# Reading a minibinder's interface with a Streptomyces SsgA family regulator

A leucine on a helix near the target's C-terminus is the most distinctive residue of this site, a greasy side chain with acidic neighbours on both sides. The target is an SsgA family sporulation and cell division regulator from Streptomyces, and the binder is a 67-residue miniprotein. Every structure and outcome here reflects a computational prediction of the interface, not a laboratory measurement.

Target sequence: MEHLVDAEILMDFLADDLEYPIPVRMLYHGCDPLAVRLTFALPGDTPVTWYVARELLLEGLLRPAGEGDVRVLPAQSRHPDAVLIHIRVCEEEALFRSSAPPLLAFLDRTGMVVPVGREDLHPCFQEHLDDELDAIIRTSL

Starting binder: MYKDLLKAAAKKFGLNKEEQLEELEEEFEEFLEENGGEISIEEFKEFFKKAFKRFFKRYNISYKFKR

Modelled complex:
């Protein structure tokens, strides 16, 4: 049984009317079942890592999704079968465009590890959350 | 008692914005009413875990699951 899904794809980093193809590594582990780790190899910079909700990526393939730091939405007709990933943190913004098919293929593989919608029933997830909550409860006495 | 615990858990899990906390507190009050105003610690934990999943998806909270 695979607990880890690992893939690397090219995305376009969109900055100041320029487009930079960059490698993006995608990692999913069943014990962190809600999130996908994305590592963006930005030109001339240290790679930057973001955790993005798996369901946000899935929803964003179909319609605009996200009300917080990350928004994912289908790209317009100029880039058919592409999605935009917009990350906004600490007054900084970054915009990426990914081909949908390789992203969807990665997400399908993650579903083989933990089915979408079944994350909160995963024993590893439950144990982790219980441990954190028990620690808070113990210090609140 | 549970209100202070709810705020502590929310803060630990990255729900730091006032609007997010207000939304969570409102959902908790509804949960309490549905359960007759009294709940066990285990019922609190189950409520919070379900709420966290919804909030994580909606807001993409910057919490990393690690120990």
């Amino acid at each position: 049984m695979e607990h880890l899904v690992d893939a690397e794809i090219l995305m376009d980093f969109l900055a100041d009317d320029l487009e930079y193809p960059i490698p993006v590594r995608m990692l999913y582990h069943g014990c962190d079942p809600l999130a996908v780790r994305l590592t963006f190899a930005l030109p001339g910079d240290t790679p930057v890592t973001w955790y993005v909700a798996r369901e946000l990526l899935l929803e964003g393939l179909l319609r605009p999704a996200g009300e917080g730091d990350v928004r994912v939405l289908p790209a317009q007709s100029r880039h058919p079968d592409a999605v935009l990933i917009h990350i906004r943190v600490c007054e900084e913004e970054a915009l990426f465009r990914s081909s949908a098919p390789p992203l969807l293929a990665f997400l399908d593989r993650t579903g083989m590890v933990v089915p979408v919608g079944r994350e909160d029933l995963h024993p590893c997830f439950q144990e982790h959350l219980d441990d954190e909550l028990d620690a808070i409860i113990r210090t609140s006495l | 008692m549970y209100k202070d615990l709810l705020k502590a858990a929310a803060k630990k899990f990255g729900l730091n914005k006032e609007e997010q906390l207000e939304e969570l507190e409102e959902e908790f009050e509804e949960f309490l009413e549905e359960n007759g105003g009294e709940i066990s610690i285990e019922e609190f934990k189950e409520f919070f875990k379900k709420a966290f999943k919804r909030f994580f998806k909606r807001y993409n909270i910057s919490y990393k699951f690690k120990r």

That leucine, target Leu133, initially lay against binder Phe13 from helix 1 and Lys45 and Phe48 from helix 3. Each variant was built on, and compared with, the best design so far.

## Helix 3 and the tail beyond it

It would seem that p.Lys45Gly + p.Phe48Tyr left predicted affinity lower. Binder Lys45 had formed salt bridges with target Asp130 and Asp134 while lying along Leu133 and Ile137, and binder Phe48 had also touched that leucine. The variant could not be placed reliably on the target. Glycine removes the side chain and destabilizes helices, while tyrosine adds a hydroxyl near a nonpolar surface, so either could have contributed.

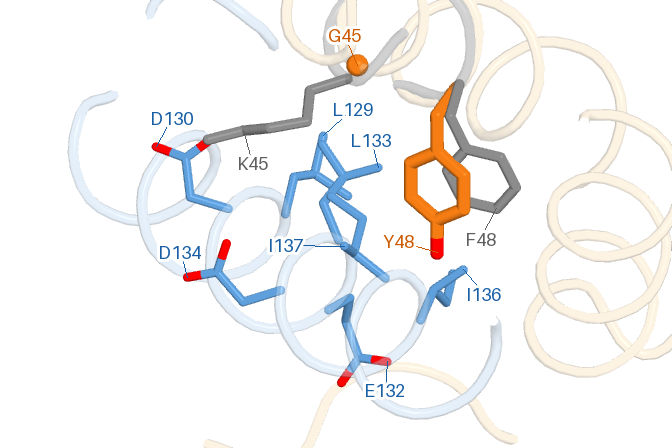
The p.Lys45Gly + p.Phe48Tyr changes, with old side chains gray, new ones orange, and target residues including Asp130, Leu133, Asp134 and Ile137 blue. Throughout, dashed lines are the polar contacts of just the one model drawn; the text goes by what most predictions agree on, which may be fewer bonds.

Were the binder to take on p.Ile61Leu, the predicted result would be improved binding. Neither side chain at this tail position kept steady contact with the target, so the effect was presumably indirect. Binder Lys12 gained a salt bridge to target Glu132, and binder Phe52 reached target Phe125 and Leu129, although some other contacts lapsed. The change was carried forward.

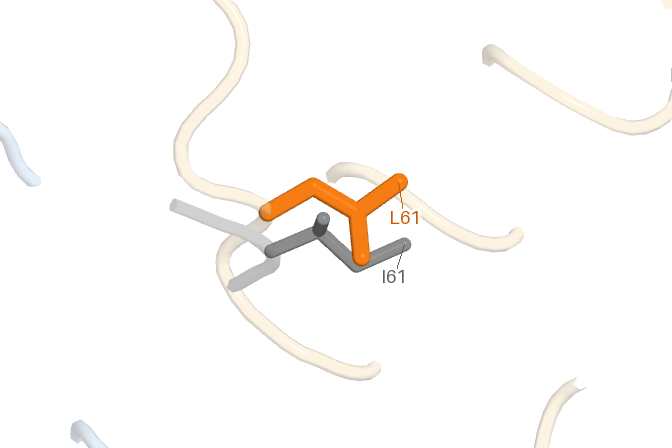
The p.Ile61Leu change, with no target residue near enough to draw.

With p.Tyr63Lys + p.Phe65Arg engineered into the tail, the target was predicted to find the binder a looser partner. Binder Tyr63 had hydrogen-bonded to target His128, and binder Phe65 had covered a patch including target Leu34, Phe125 and Leu129. In a shifted pose, the new lysine only grazed the target, and the arginine paired with target Asp32. That salt bridge apparently did not repay the lost aromatic packing.

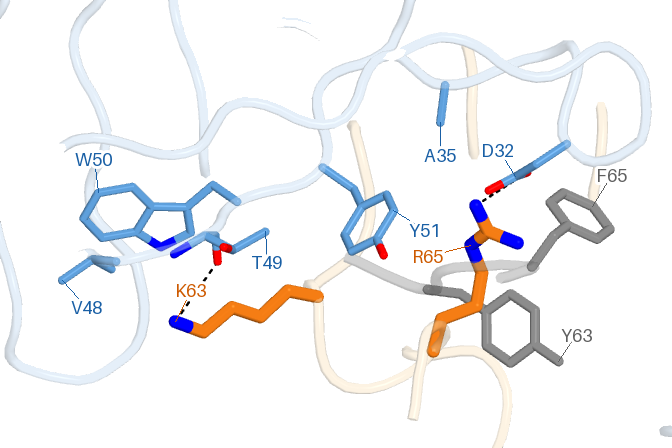
The p.Tyr63Lys + p.Phe65Arg changes near target Asp32, Thr49, Trp50 and Tyr51, with the old binder overlaid on the new pose.

Probably, p.Lys17Met + p.Lys49Gln left the modelled binder holding the target far less tightly. In a binder loop, Lys17 had paired with target Asp69. On helix 3, Lys49 had hydrogen-bonded to target Gln126, lain against Leu129 and paired with Asp130. No dependable pose emerged. Removing positive charge opposite an acidic surface was a plausible cause, though neither change was tested alone.

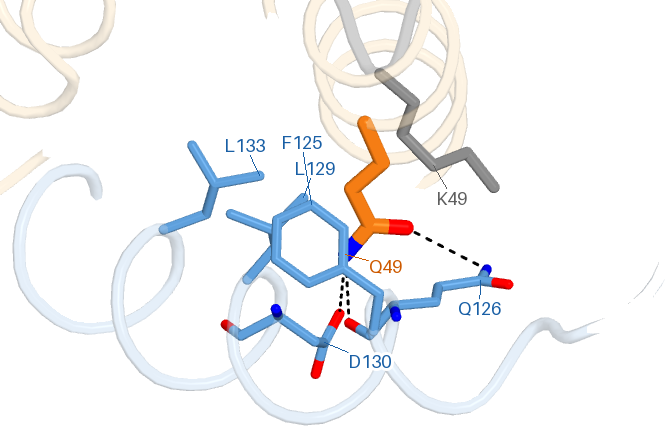
The p.Lys49Gln change beside target Gln126, Leu129, Asp130 and Leu133.

It would seem that p.Lys45Met + p.Tyr63Ala left computed affinity much lower. The binder again had no trustworthy placement. Methionine offers much of lysine's nonpolar length but cannot form salt bridges with target Asp130 and Asp134, and alanine lacks the ring and hydroxyl that had met target His128. Both losses may have mattered.

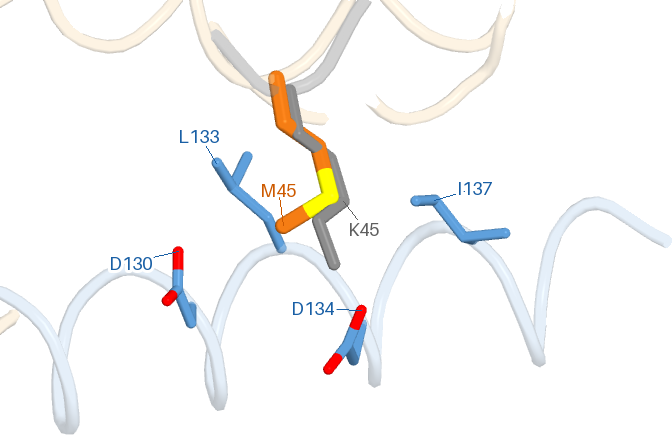
The p.Lys45Met change facing target Asp130, Leu133, Asp134 and Ile137.

When the binder took on p.Lys53Ile + p.Ser62Asp, the result was an improvement in predicted binding. On helix 3, Lys53 had formed salt bridges with target Glu119 and Asp120, whereas isoleucine nestled against target Leu34, Asp120 and Phe125. Binder position 62 had no lasting contact before or after. Nonpolar packing may have suited this spot better than charge pairing, but an indirect contribution from the aspartate remained possible. Both changes were kept.

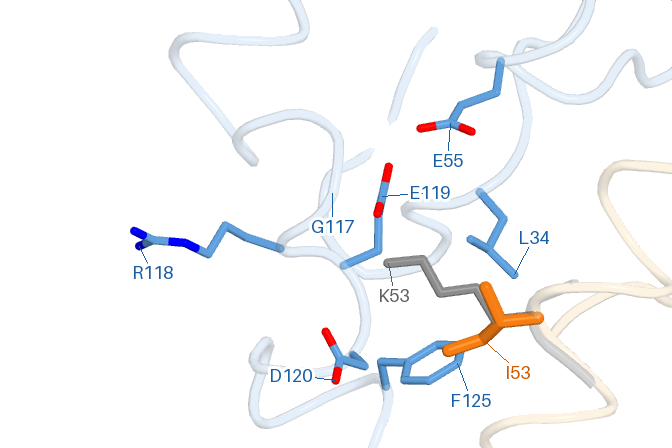
The p.Lys53Ile change among target Leu34, Glu119, Asp120 and Phe125.

## Around the target's C-terminal helix

With p.Lys12Leu built into helix 1, the target was expected to find the binder an essentially unchanged partner. Leucine gave up the salt bridge to target Glu132 but still touched Ile136, suggesting that this bridge was dispensable or offset by contacts gained elsewhere. The change was not kept.

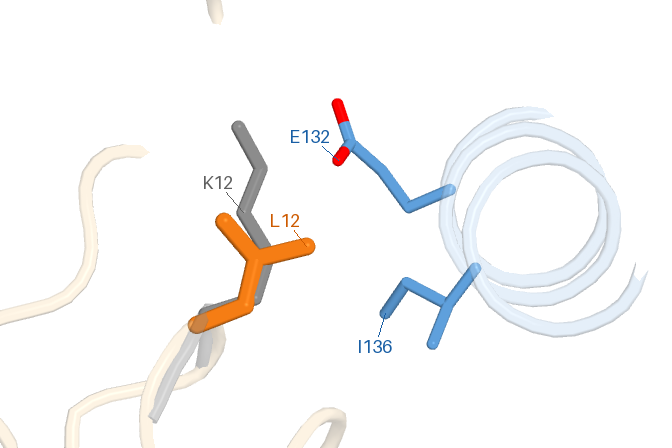
The p.Lys12Leu change next to target Glu132 and Ile136.

Probably, p.Lys12Trp + p.Asn60Phe left the binder attached less tightly, as modelled. Tryptophan still met target Glu132 and Ile136. Binder Asn60 had hydrogen-bonded to the backbone of target Tyr51 and Ala53, which a phenylalanine side chain cannot do. The ring lay against target Glu55 and Leu56, and the pose moved. The lost hydrogen bonds were the likelier explanation, though tryptophan's bulk could also have counted.

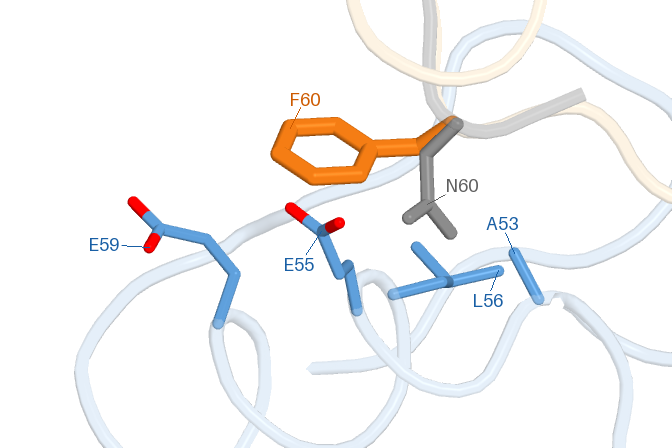
The p.Asn60Phe change near target Ala53, Glu55 and Leu56, with the old binder overlaid on the new pose.

It would seem that p.Phe13Asp + p.Phe65Gln left predicted affinity far lower. Binder Phe13 had rested on target Leu129, Glu132 and Leu133, and aspartate replaced that packing with a negative charge close to the glutamate, a likely source of repulsion. In the tail, glutamine kept none of the old ring's contacts with target Asp32, Phe125 and His128.

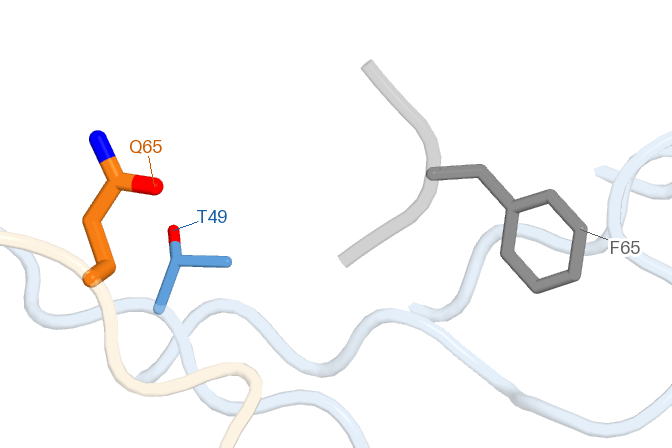
The p.Phe65Gln change near target Thr49, with the old binder overlaid on the new pose.

Were the binder to adopt p.Lys49Asn + p.Tyr59Thr, the computed result would be a large loss of binding. Binder Lys49 had reached target Gln126, Leu129, Asp130 and Leu133, but the shorter, neutral asparagine retained only Leu129. At the end of helix 3, threonine merely brushed target Glu67, where tyrosine had packed. Lost reach at either position, or the lost charge, could have been responsible.

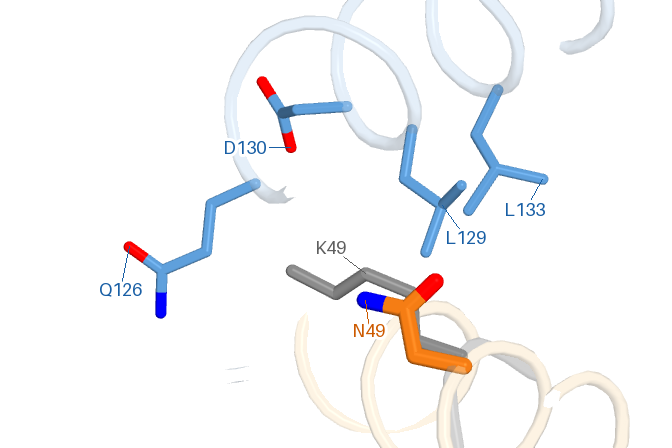
The p.Lys49Asn change opposite target Gln126, Leu129, Asp130 and Leu133.

Once p.Ile41Asp + p.Tyr63Trp was engineered in, the target was predicted to find the binder a tighter partner. On helix 3, aspartate settled against target Ile137, which isoleucine had hardly reached. Tryptophan spread beyond tyrosine's contact with target His128 onto Phe125, Leu129 and Glu132, hydrogen-bonding to the last. The broader ring was an appealing explanation, but it was not tested alone. Both changes joined the best design so far.

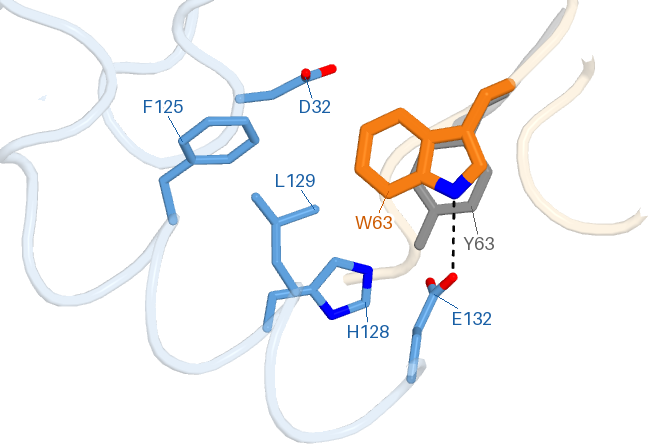
The p.Tyr63Trp change with target Phe125, His128, Leu129 and Glu132.

Probably, p.Arg67Lys left the modelled binder holding on about as tightly. The terminal arginine had only skimmed target Asp32, and lysine kept the charge without finding a steady partner, so little seemed to be at stake. Arginine stayed.

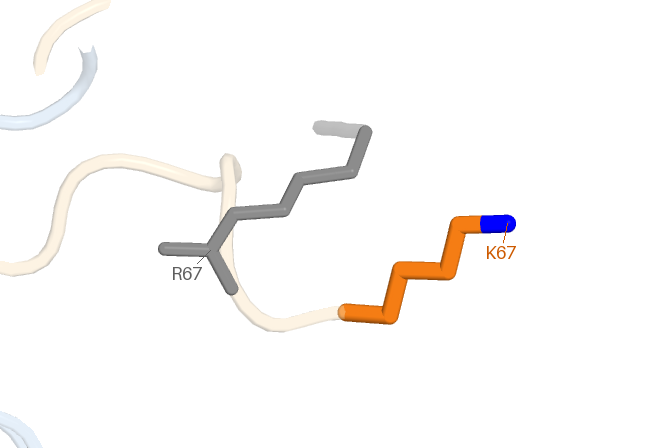
The p.Arg67Lys change, with the old binder overlaid on the new pose and no target residue close enough to show.

It would seem that p.Lys45Asn left expected affinity much lower. Asparagine still touched target Leu133 but lost the salt bridge to Asp134 and the packing against Ile137. This single change isolated binder position 45. Consistent with the glycine and methionine variants, it suggested that the site favored both a long aliphatic stem and a charged tip.

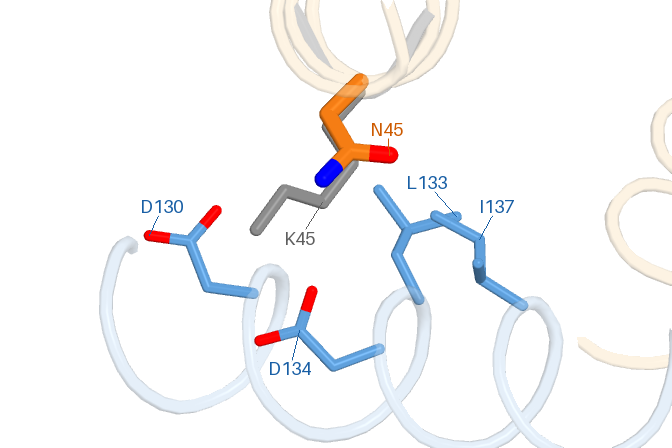
The p.Lys45Asn change beside target Asp130, Leu133, Asp134 and Ile137.

When the binder took on p.Phe13Asp + p.Tyr59Lys, the result was a large predicted loss of binding. The rings that had met target Leu129, Glu132, Leu133 and Ile136 on one side and Glu67 on the other were gone, and no reliable complex was obtained. Aspartate at binder position 13 was again a suspect, but losing binder Tyr59 had also accompanied a large drop before.

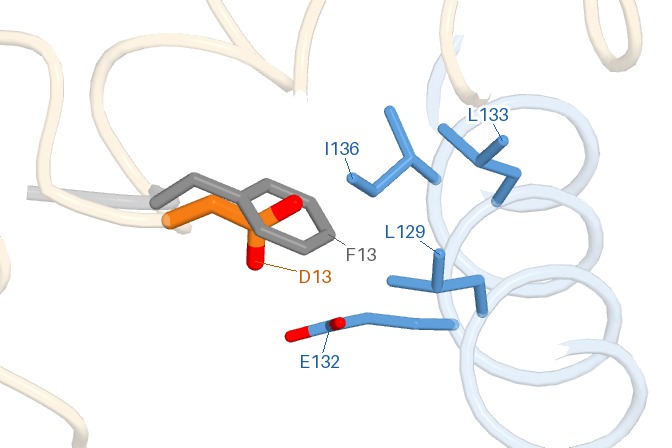
The p.Phe13Asp change facing target Leu129, Glu132, Leu133 and Ile136.

## The target's loops and the binder's ends

With p.Glu43Asp + p.Phe65Pro introduced, the target was predicted to find the binder much the same partner. Position 43 on helix 3 made no stable contact either way. Proline preserved the tail's contacts with target Asp32 and His128, though not Cys31, so an aromatic ring seemed unnecessary there in this design. Neither change was retained.

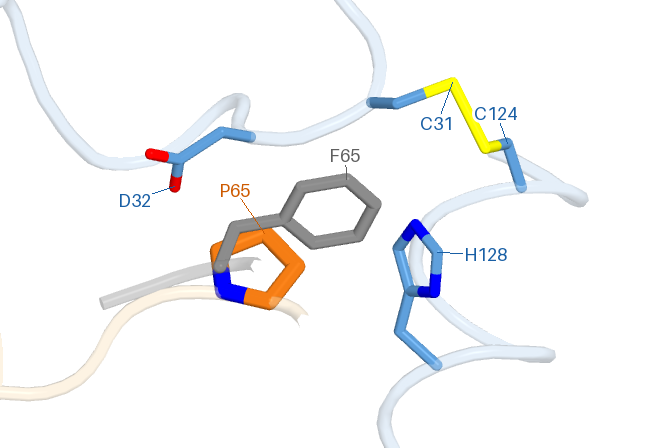
The p.Phe65Pro change near target Cys31, Asp32 and His128.

Probably, p.Phe56Met + p.Trp63Asn left the binder with a weaker computed grip. On helix 3, methionine kept target Leu34 and Ala53 but lost Ala35, while asparagine lost all of tryptophan's steady contacts. That fitted the earlier losses when binder position 63 had no ring, although each of those variants also carried another change.

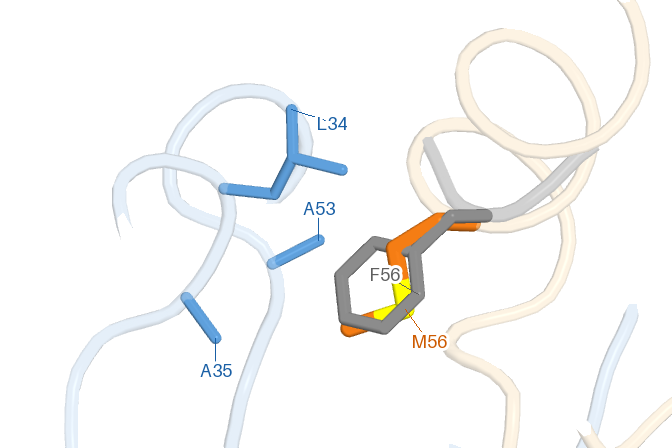
The p.Phe56Met change against target Leu34, Ala35 and Ala53.

It would seem that p.Met1Trp + p.Lys17Asn left predicted affinity far lower. Binder Met1 had scarcely met target Leu141, and tryptophan found no regular contact. Asparagine lost the salt bridge to target Asp69. This pointed again to binder Lys17, though the contacts did not fully explain so large a drop.

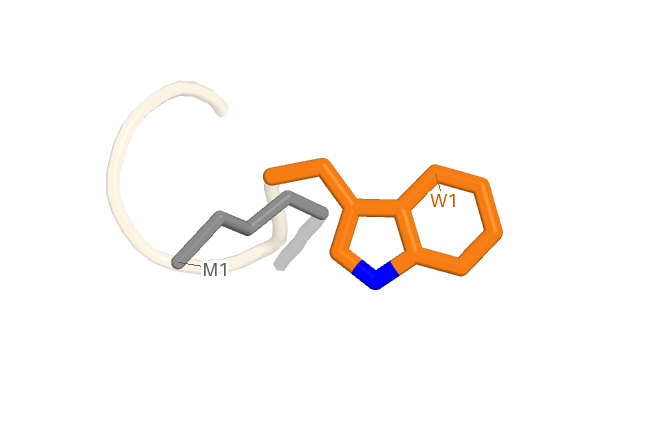
The p.Met1Trp change, with no target residue within drawing distance.

Were the binder to take on p.Leu5Glu + p.Lys64Pro, the expected result would be better binding. On helix 1, glutamate kept leucine's contacts with target Ile136 and Ile137 and added Ser140, while proline gave up the tail's contact at position 64 with target Tyr51. Binder Phe44 now reached target Ile137, and binder Lys45 regained its salt bridge to target Asp130. The tail also rearranged, perhaps because proline restricted its backbone. Both changes were kept.

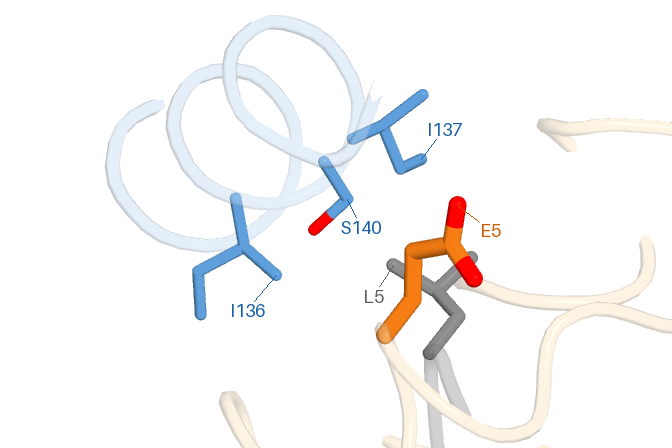
The p.Leu5Glu change alongside target Ile136, Ile137 and Ser140.

## The interface as a whole

The overall best design carried p.Leu5Glu + p.Ile41Asp + p.Lys53Ile + p.Ile61Leu + p.Ser62Asp + p.Tyr63Trp + p.Lys64Pro. It was predicted to bind far better than the start, with a confidently modelled interface.

Final binder: MYKDELKAAAKKFGLNKEEQLEELEEEFEEFLEENGGEISDEEFKEFFKKAFIRFFKRYNLDWPFKR

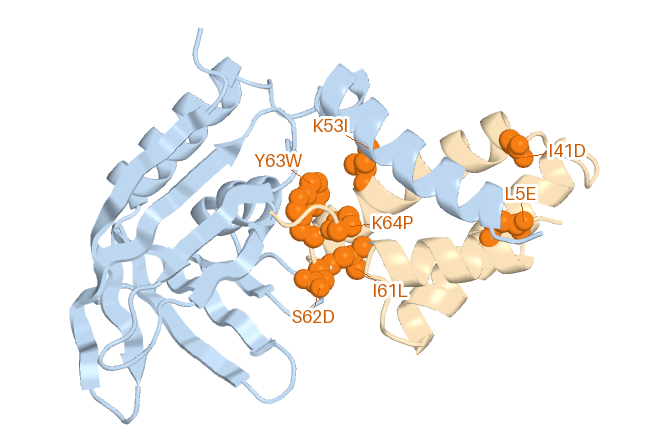
The whole final complex, with the target pale blue, the binder pale orange and side chains that differ from the start as orange spheres.

Against the target's C-terminal helix, the predictions favored covering the leucines and isoleucines while pairing with the acids beside them. Binder Lys45 had the clearest support. Paired changes also argued for phenylalanine at binder position 13, lysine at 49, and another lysine at 17 to reach target Asp69.

Elsewhere on the binder, they favored a nonpolar side chain at 53, asparagine at 60 for hydrogen bonds to the target backbone, leucine at 61 and a large aromatic at 63. That tryptophan ended up against target Asp32, Leu34, Ala35, Tyr51 and Phe125. The binder's rings at 48, 56 and 59 looked worth keeping, though none was tested alone, while positions 12, 65 and 67 tolerated some substitution.

The predictions disfavored designs that shortened or neutralized the lysines at 17, 45 and 49, put an acid at 13 beside target Glu132, or stripped the ring from binder position 63.